# Mutating a minibinder against a HIT domain-containing protein

A phenylalanine set among isoleucines marks the site considered here, on a eukaryotic HIT domain-containing protein. Loops around this hydrophobic patch offer backbone groups for hydrogen bonding.

Target sequence: MADSEKEATEAPTIFDKIIKKEIPSTVVYEDDKVLAFRDIAPQAPTHILIIPKIKDGLSGLSKAEERHVEILGHLLYIAKLVAKQEGLGDGFRIVINDGNDAGQSVYHLHVHLLGGRQMNWPPG

Starting minibinder, 65 residues: GLPPIPQLPYEQRYLLVLFRQGKFSKPTLDFAREIVEDVKAQAEALKDEEVRSMAEQLEEYLAQQ

Folding the sequences together gives this model.
Amino acid sequence: MADSEKEATEAPTIFDKIIKKEIPSTVVYEDDKVLAFRDIAPQAPTHILIIPKIKDGLSGLSKAEERHVEILGHLLYIAKLVAKQEGLGDGFRIVINDGNDAGQSVYHLHVHLLGGRQMNWPPG
Amino acid sequence: GLPPIPQLPYEQRYLLVLFRQGKFSKPTLDFAREIVEDVKAQAEALKDEEVRSMAEQLEEYLAQQ
């Protein structure tokens, strides 16, 4: 294992502080399992992050196990629900970044919901 | 202008944006104190005067609290 403060650790991230309301955020959806809030530096007219409230080892998608299928499904369902609430009927994009090559810098699983403009292809 | 706070790790960028917007709370101050040295190190690594200036302003603000 690499010297991996980010990968192997259960250390708190900024998302833990946002969940606890210690760092301000603009919440757009919350239930007992999921929090959705606006990205503070948006890359699209709608840019929302959707996260599990309990990390459960989910530092990234590559850490998911079979027991996580339900929360992963719920995250995607909430993304669809929030997209409707945000008026993204003309389309939206979902992004999950995993690891350094994908640009992941917070090692707490999060789904980006992007919309409100034409999205570029290819993505990256 | 606000954004761009370039090429910083997300949590550093988040705090600097909150700082610019005047949206710091007491728990946010504690978190800012934890990472202000990391922000300064990134400013030096990037050779970015705007990030360095923001880090210095943040540090000065924190010292007044």
């Amino acid at each position: 294992m690499a010297d991996s403060e980010k990968e192997a650790t259960e250390a708190p991230t900024i998302f833990d502080k946002i969940i606890k309301k210690e760092i301000p955020s603009t919440v757009v959806y919350e239930d007992d399992k999921v929090l959705a809030f606006r990205d503070i530096a948006p890359q699209a007219p709608t840019h929302i992050l959707i996260i599990p409230k309990i990390k459960d080892g989910l530092s990234g998608l590559s850490k998911a196990e079979e027991r996580h299928v339900e929360i992963l499904g719920h995250l995607l369902y909430i993304a669809k629900l929030v997209a409707k609430q945000e008026g993204l009927g003309d389309g939206f994009r979902i992004v999950i970044n995993d690891g350094n090559d994908a640009g992941q810098s917070v090692y707490h699983l999060h789904v980006h919901l992007l919309g409100g403009r034409q999205m570029n292809w290819p993505p990256g | 202008g606000l954004p761009p706070i370039p090429q910083l790790p997300y949590e550093q960028r988040y705090l600097l944006v909150l700082f610019r917007q005047g949206k710091f709370s007491k728990p946010t101050l504690d978190f800012a104190r934890e990472i202000v040295e990391d922000v300064k190190a990134q400013a030096e690594a990037l050779k970015d005067e705007e990030v360095r200036s923001m880090a210095e302003q943040l540090e000065e603000y924190l010292a007044q609290q």

All structures and binding changes described here are computational predictions, not experimental observations.

Target residues are always labelled as such; all others belong to the binder. Initially, Y10, E11, Y14, V17 and L18 of the first helix face the site, joined by loop residue S25 and by P27, T28 and F31 of the second helix. Each step mutates the baseline, meaning the best design so far, and is compared with it.

## Step 1: Y10V+Y14M

With Y10V+Y14M, predicted affinity falls sharply, and the pair is discarded. In the baseline, Y10 lies against target F15, D39 and V106, while Y14 nestles among target I14, I18, I23 and I40 and hydrogen-bonds to the backbone of target P24. The mutant cannot be placed reliably on the target. Removing both rings probably leaves too little surface to cover the patch, although their contributions cannot be separated here.

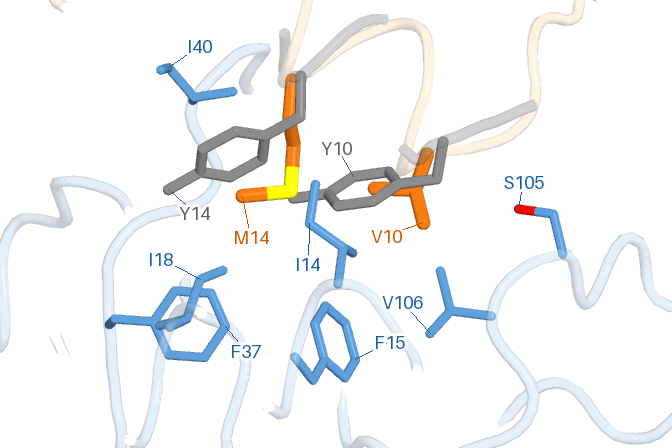
Y10V+Y14M near target I14, F15, I40 and V106, with old side chains gray, new ones orange and target residues blue. Only one of the repeated predictions is pictured each time, with dashes for its possible hydrogen bonds; the discussion ignores those that don't recur across predictions.

## Step 2: P27R

P27R, in the second helix, leaves predicted affinity about level and is not kept. Arginine preserves the proline's contact with target E22 and adds a salt bridge to it. However, T28 loses both its hydrogen bond to that residue's backbone and its packing against target I23, so gain and loss may cancel.

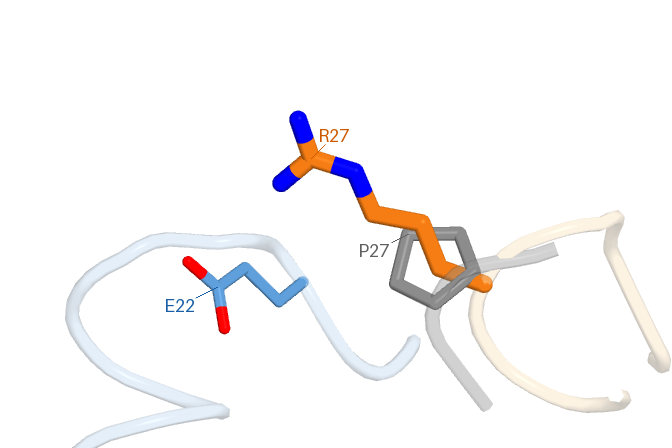
P27R beside target E22.

## Step 3: K23D

K23D comes out ahead in the prediction and enters the baseline. This loop lysine only grazes target P24, whereas aspartate rests against it, and E34 gains a salt bridge to target K17. Meanwhile Y10 releases target D39, and P27 and T28 release target E22. The shorter, oppositely charged side chain may let the binder settle differently, but no single contact clearly accounts for the gain.

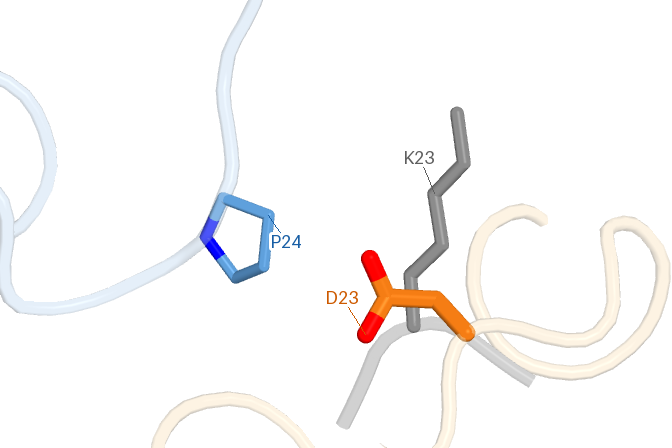
K23D beside target P24.

## Step 4: G1S

The predicted effect of G1S is negative, so glycine stays. Neither residue makes a lasting contact with the target from this terminal position, and the contacts leave the result unexplained.

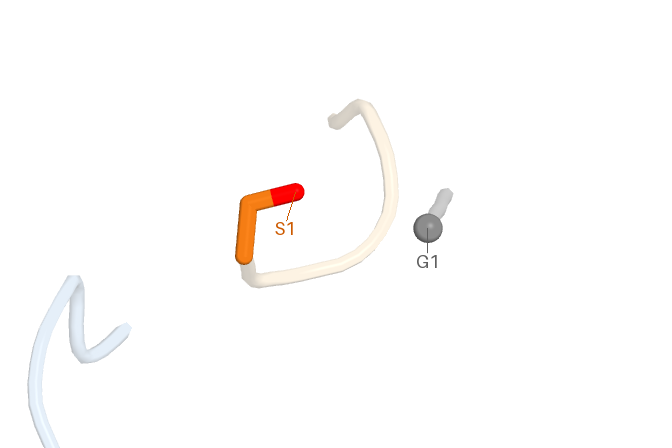
G1S, with the old binder overlaid on the new pose and no target residue near enough to draw.

## Step 5: Y14F

Y14F is expected to reduce affinity greatly and is rejected. Phenylalanine retains the ring that sits among the target's isoleucines but lacks the hydroxyl, and no dependable binding arrangement emerges. The likely cause is loss of the hydrogen bond to the backbone of target P24. Such a bond is directional, so it can fix a ring's position in a way that hydrophobic contact alone may not.

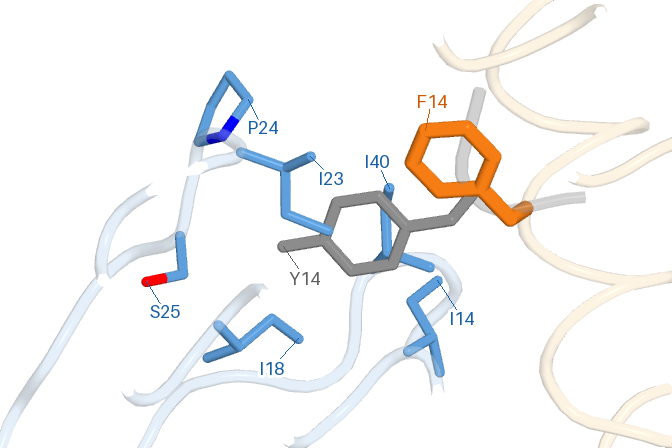
Y14F among target I14, I18, I23, P24 and I40.

## Step 6: P9K

The modelled interface improves with P9K, which is carried forward. Neither residue engages the target directly. Nearby, though, P6 now meets target S105, while Q7 touches target T13 and forms a backbone-to-backbone hydrogen bond with target S105; D23 leaves target P24. Proline restricts backbone geometry, so replacing it early in the first helix plausibly lets the preceding residues approach the target.

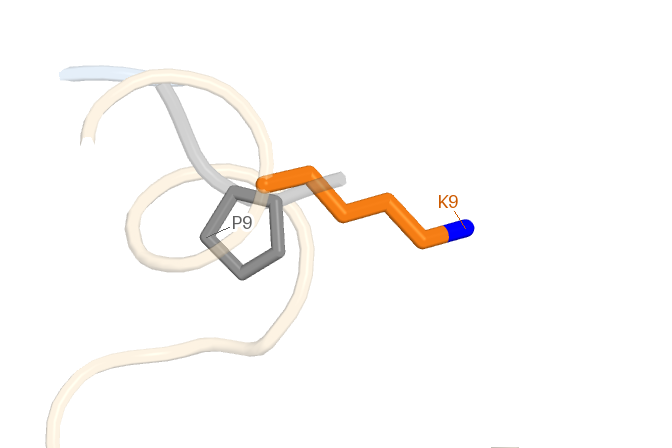
P9K, with no target residue close enough to show.

## Step 7: E11R+V17E

E11R+V17E makes little difference to the prediction, and the baseline stands. R11 still lies against target I14, and E17 against target I40, perhaps through the hydrocarbon portions of their side chains. The hydrogen bond from E11 to the backbone of target I14 disappears, as do the links from P6 and Q7 to target S105. The contacts do not reveal what offsets these losses.

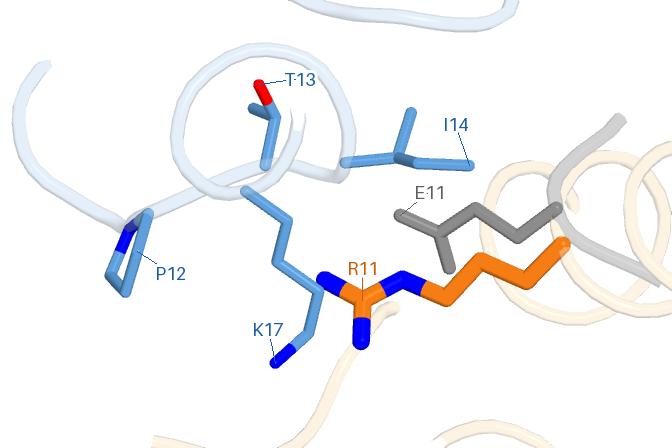
E11R near target P12, T13, I14 and K17.

## Step 8: G1S+T28V

Predicted affinity rises with G1S+T28V, and both mutations are kept. T28 only brushes target P24, whereas V28 packs against target I23. Exchanging a hydroxyl for a methyl group suits that nonpolar neighbour. Residue 1 merely trades a glancing contact with target E7 for others with target A8, T9 and E10. Given step 4, valine seems the likelier contributor, but it is not tested alone.

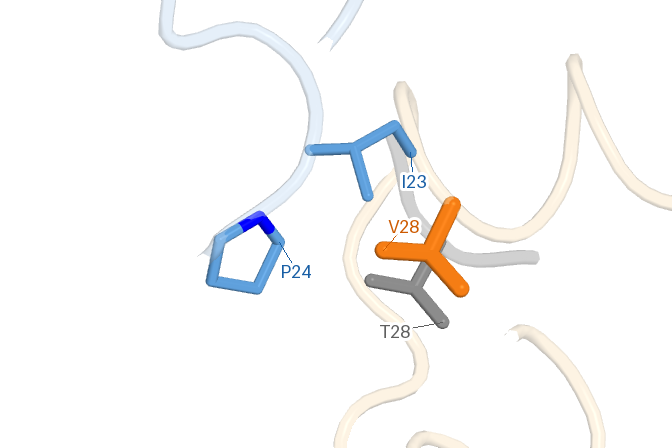
T28V beside target I23 and P24.

## Step 9: Q7E

Q7E comes out far behind in the prediction and is dropped. Glutamine touches target T13, but glutamate finds no stable partner, and P4 and P6 lose their contacts with target Y107 and S105, respectively. Y10 gains contacts with target D39 and I40, evidently without compensating. Since glutamine and glutamate are similar in size, the new charge is probably what disturbs the binder's N-terminal segment.

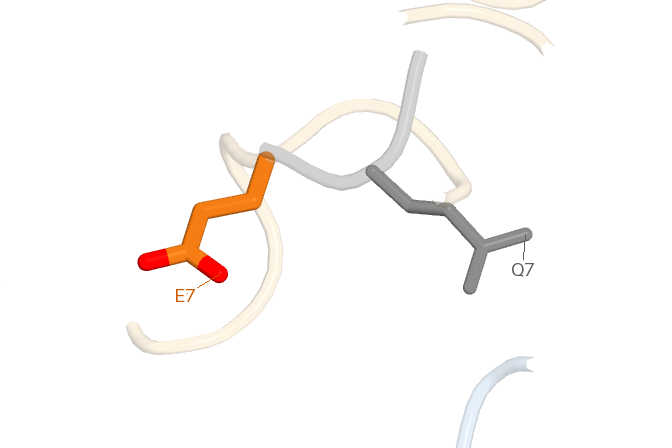
Q7E, with the old binder superimposed on the new pose and no target residue within drawing range.

## Step 10: E34Q

The predicted effect of E34Q is neutral, so glutamate remains. In this baseline, E34 on the second helix only skims target K17, and glutamine makes no persistent contact. The salt bridge seen in step 3 has already faded, which may explain why the charge is dispensable.

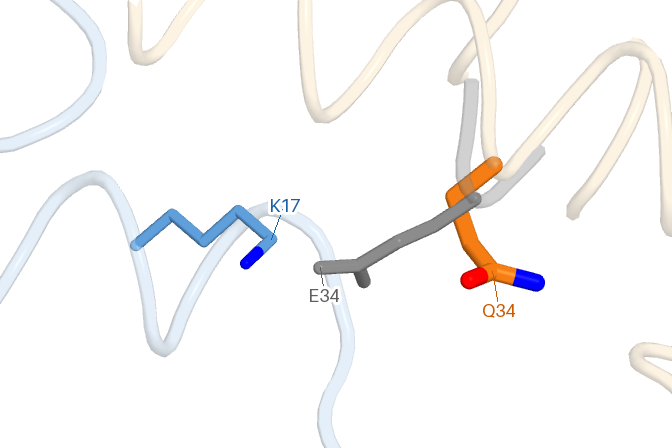
E34Q near target K17.

## Step 11: V28I+L46Q

Under V28I+L46Q the modelled interface deteriorates severely, and neither mutation is retained. I28 reaches target P24 as well as target I23, but the binder shifts. Y10 picks up target D39, while P4, P6 and Q7 part from target Y107, S105 and T13. Position 46, in the third helix, has no regular target contact in either form. Extra bulk at 28 could displace the binder, or a polar residue at 46 could disturb its fold.

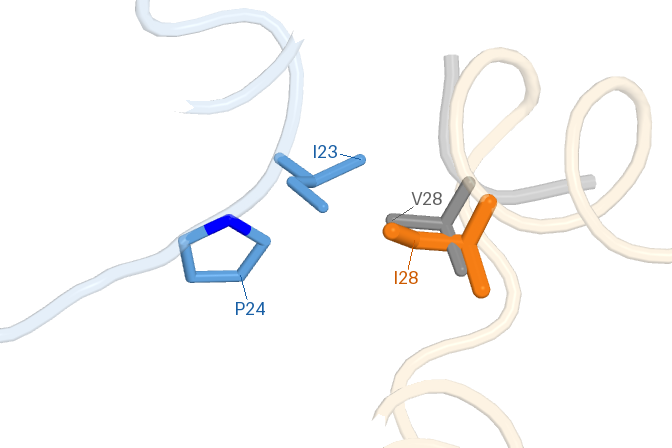
V28I beside target I23 and P24.

## Step 12: P4R

P4R is expected to enhance affinity and joins the baseline. Arginine maintains this loop position's packing against target Y107 and adds hydrogen bonds to the backbone of target Q104 and S105. Long and rich in hydrogen-bond donors, it is well suited to exposed carbonyls on a loop. These bonds apparently outweigh the lost contact between V28 and target I23.

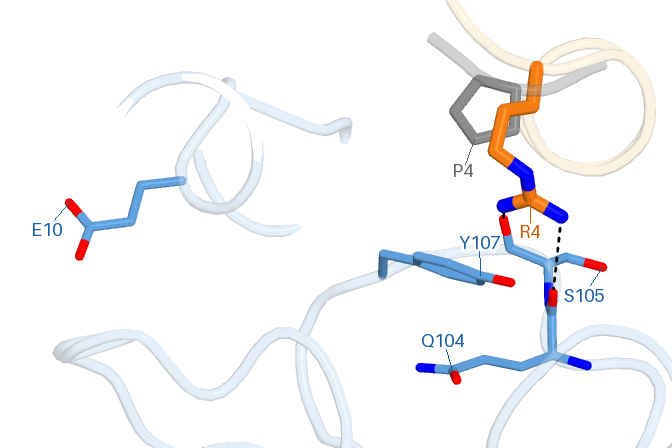
P4R with target E10, Q104, S105 and Y107.

## Step 13: R4Y

Predicted affinity falls with R4Y, so arginine is retained. Tyrosine still lies against target Y107, now hydrogen-bonds to it, and keeps a bond to the backbone of target Q104. The bond to target S105 is lost, suggesting that a fuller hold on the loop backbone matters more than pairing two tyrosines.

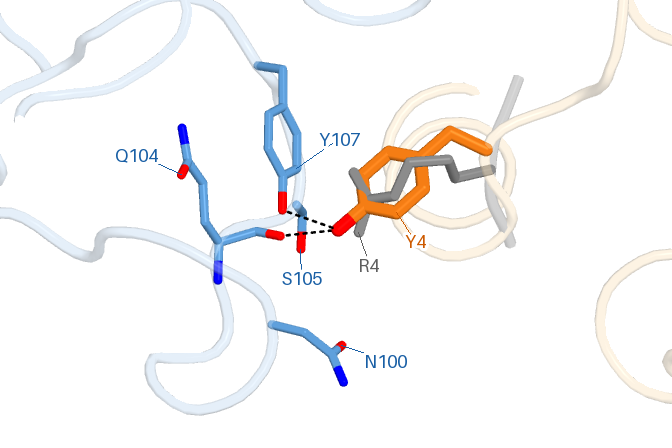
R4Y with target N100, Q104, S105 and Y107.

## Step 14: E11Q+Y14L

The predicted effect of E11Q+Y14L is strongly negative, and the pair is set aside. Leucine reaches target I14 and I40 but misses target I18 and I23, and its side chain cannot hydrogen-bond to target P24. Q11 touches target I14 without bonding to its backbone, and R4 loses its bonds to target Q104 and S105. Step 5 makes Y14L the main suspect, although E11Q may contribute.

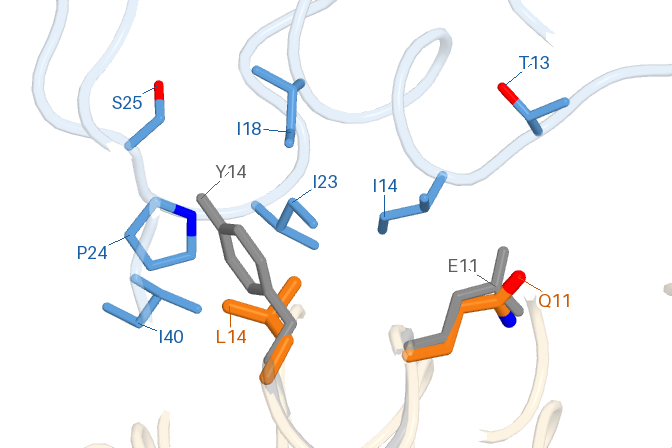
E11Q+Y14L among target I14, I18, I23, P24 and I40.

## Step 15: L18M

L18M comes out behind in the prediction, leaving leucine in place. Both side chains rest on target P24, so the contacts offer no clear explanation. Methionine is more flexible and may cost more to immobilize for the same packing.

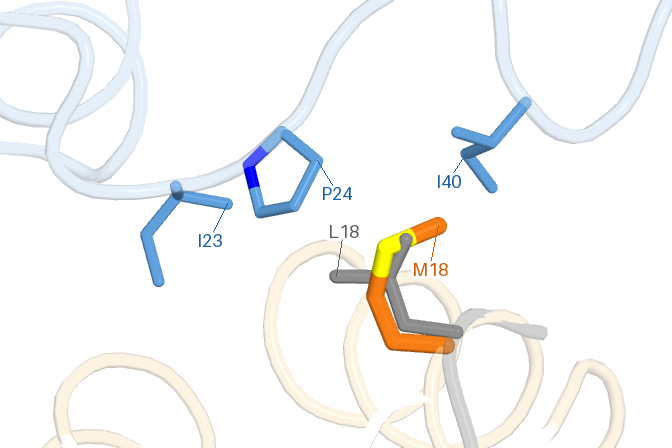
L18M near target I23, P24 and I40.

## Step 16: E34Q

On the baseline that now carries R4, E34Q leaves predicted affinity essentially unchanged and is not adopted. As before, only a marginal contact with target K17 disappears, consistent with a position at the fringe of the interface.

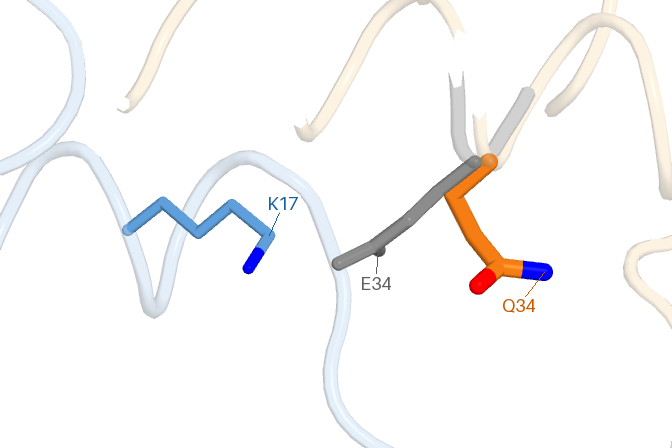
E34Q alongside target K17.

## Step 17: Y10K

With Y10K, predicted affinity falls steeply, and the mutation is rejected. The baseline tyrosine spans target I14, F15 and V106; lysine reaches only the last. R4 and E11 also lose their hydrogen bonds to the target backbone, although L18 gains contact with target I40. A flexible, charged side chain is probably a poor substitute for a ring on this nonpolar surface.

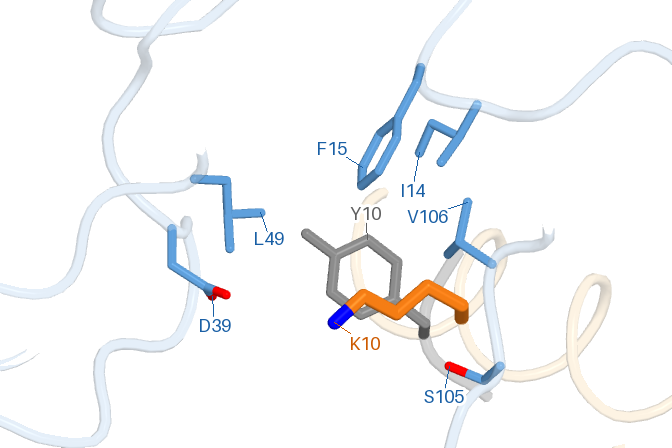
Y10K among target I14, F15, D39, L49 and V106.

## Step 18: Y10V

The modelled interface deteriorates with Y10V, so tyrosine stays. Like lysine, valine keeps target V106 but loses target I14 and F15, while L18 gains target I40. R4 loses its bond to target Q104. The penalty is milder than with lysine, suggesting that nonpolar character helps here but cannot replace the ring's reach.

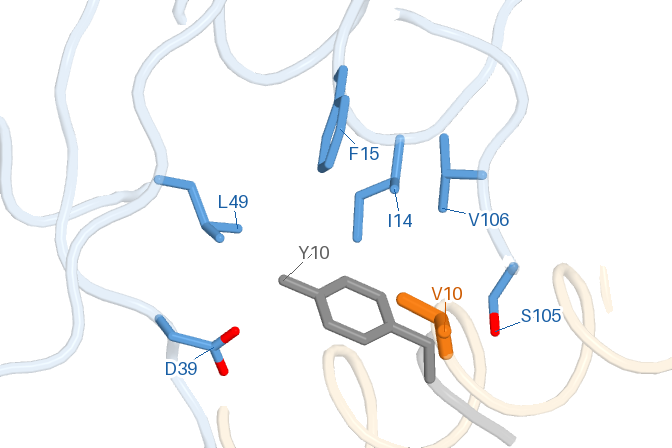
Y10V among target I14, F15, D39, L49 and V106.

## The resulting design

The best design is the baseline established in step 12. It carries G1S+P4R+P9K+K23D+T28V and comes out far ahead of the start in the prediction, with a confidently modelled interface.

Final sequence: SLPRIPQLKYEQRYLLVLFRQGDFSKPVLDFAREIVEDVKAQAEALKDEEVRSMAEQLEEYLAQQ

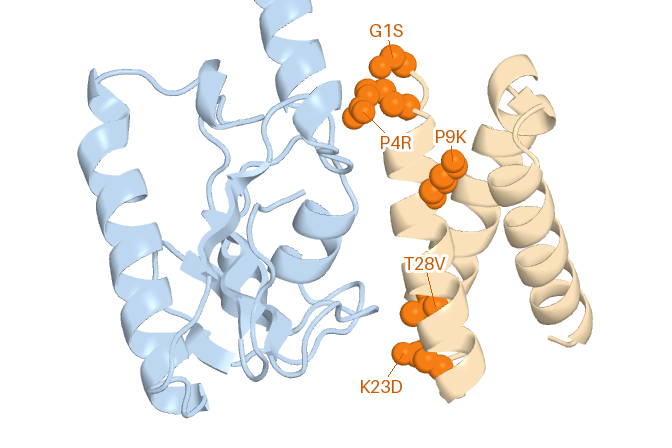
The whole final complex, with the target pale blue, the binder pale orange and side chains that differ from the start as orange spheres.

## What this target wants from a binder

The predictions favor two tyrosines on the first helix. Y10 covers target I14, F15 and V106, where valine and lysine both do worse. Y14 fills the isoleucine cluster and appears to need its hydroxyl for the backbone of target P24. Around them, E11 meets target I14, V17 meets target I40, and L18, preferred over methionine, meets target P24. F31 lies across target I14, K17 and I23, though no alternative is tested there.

Near the N-terminus, the predictions favor arginine at 4 to bond with the backbone of target Q104 and S105, with P6 packed alongside. They also prefer lysine to proline at 9 and aspartate to lysine at 23, possibly through indirect effects on the binder's shape or seating.

The changes to avoid, by these predictions, are replacing either tyrosine, placing glutamate at 7, and combining V28I with L46Q. Charge pairing at the rim, with target E22 or K17, shows no clear benefit of its own; the modelled interface rests mainly on hydrophobic coverage and hydrogen bonds to the target's backbone.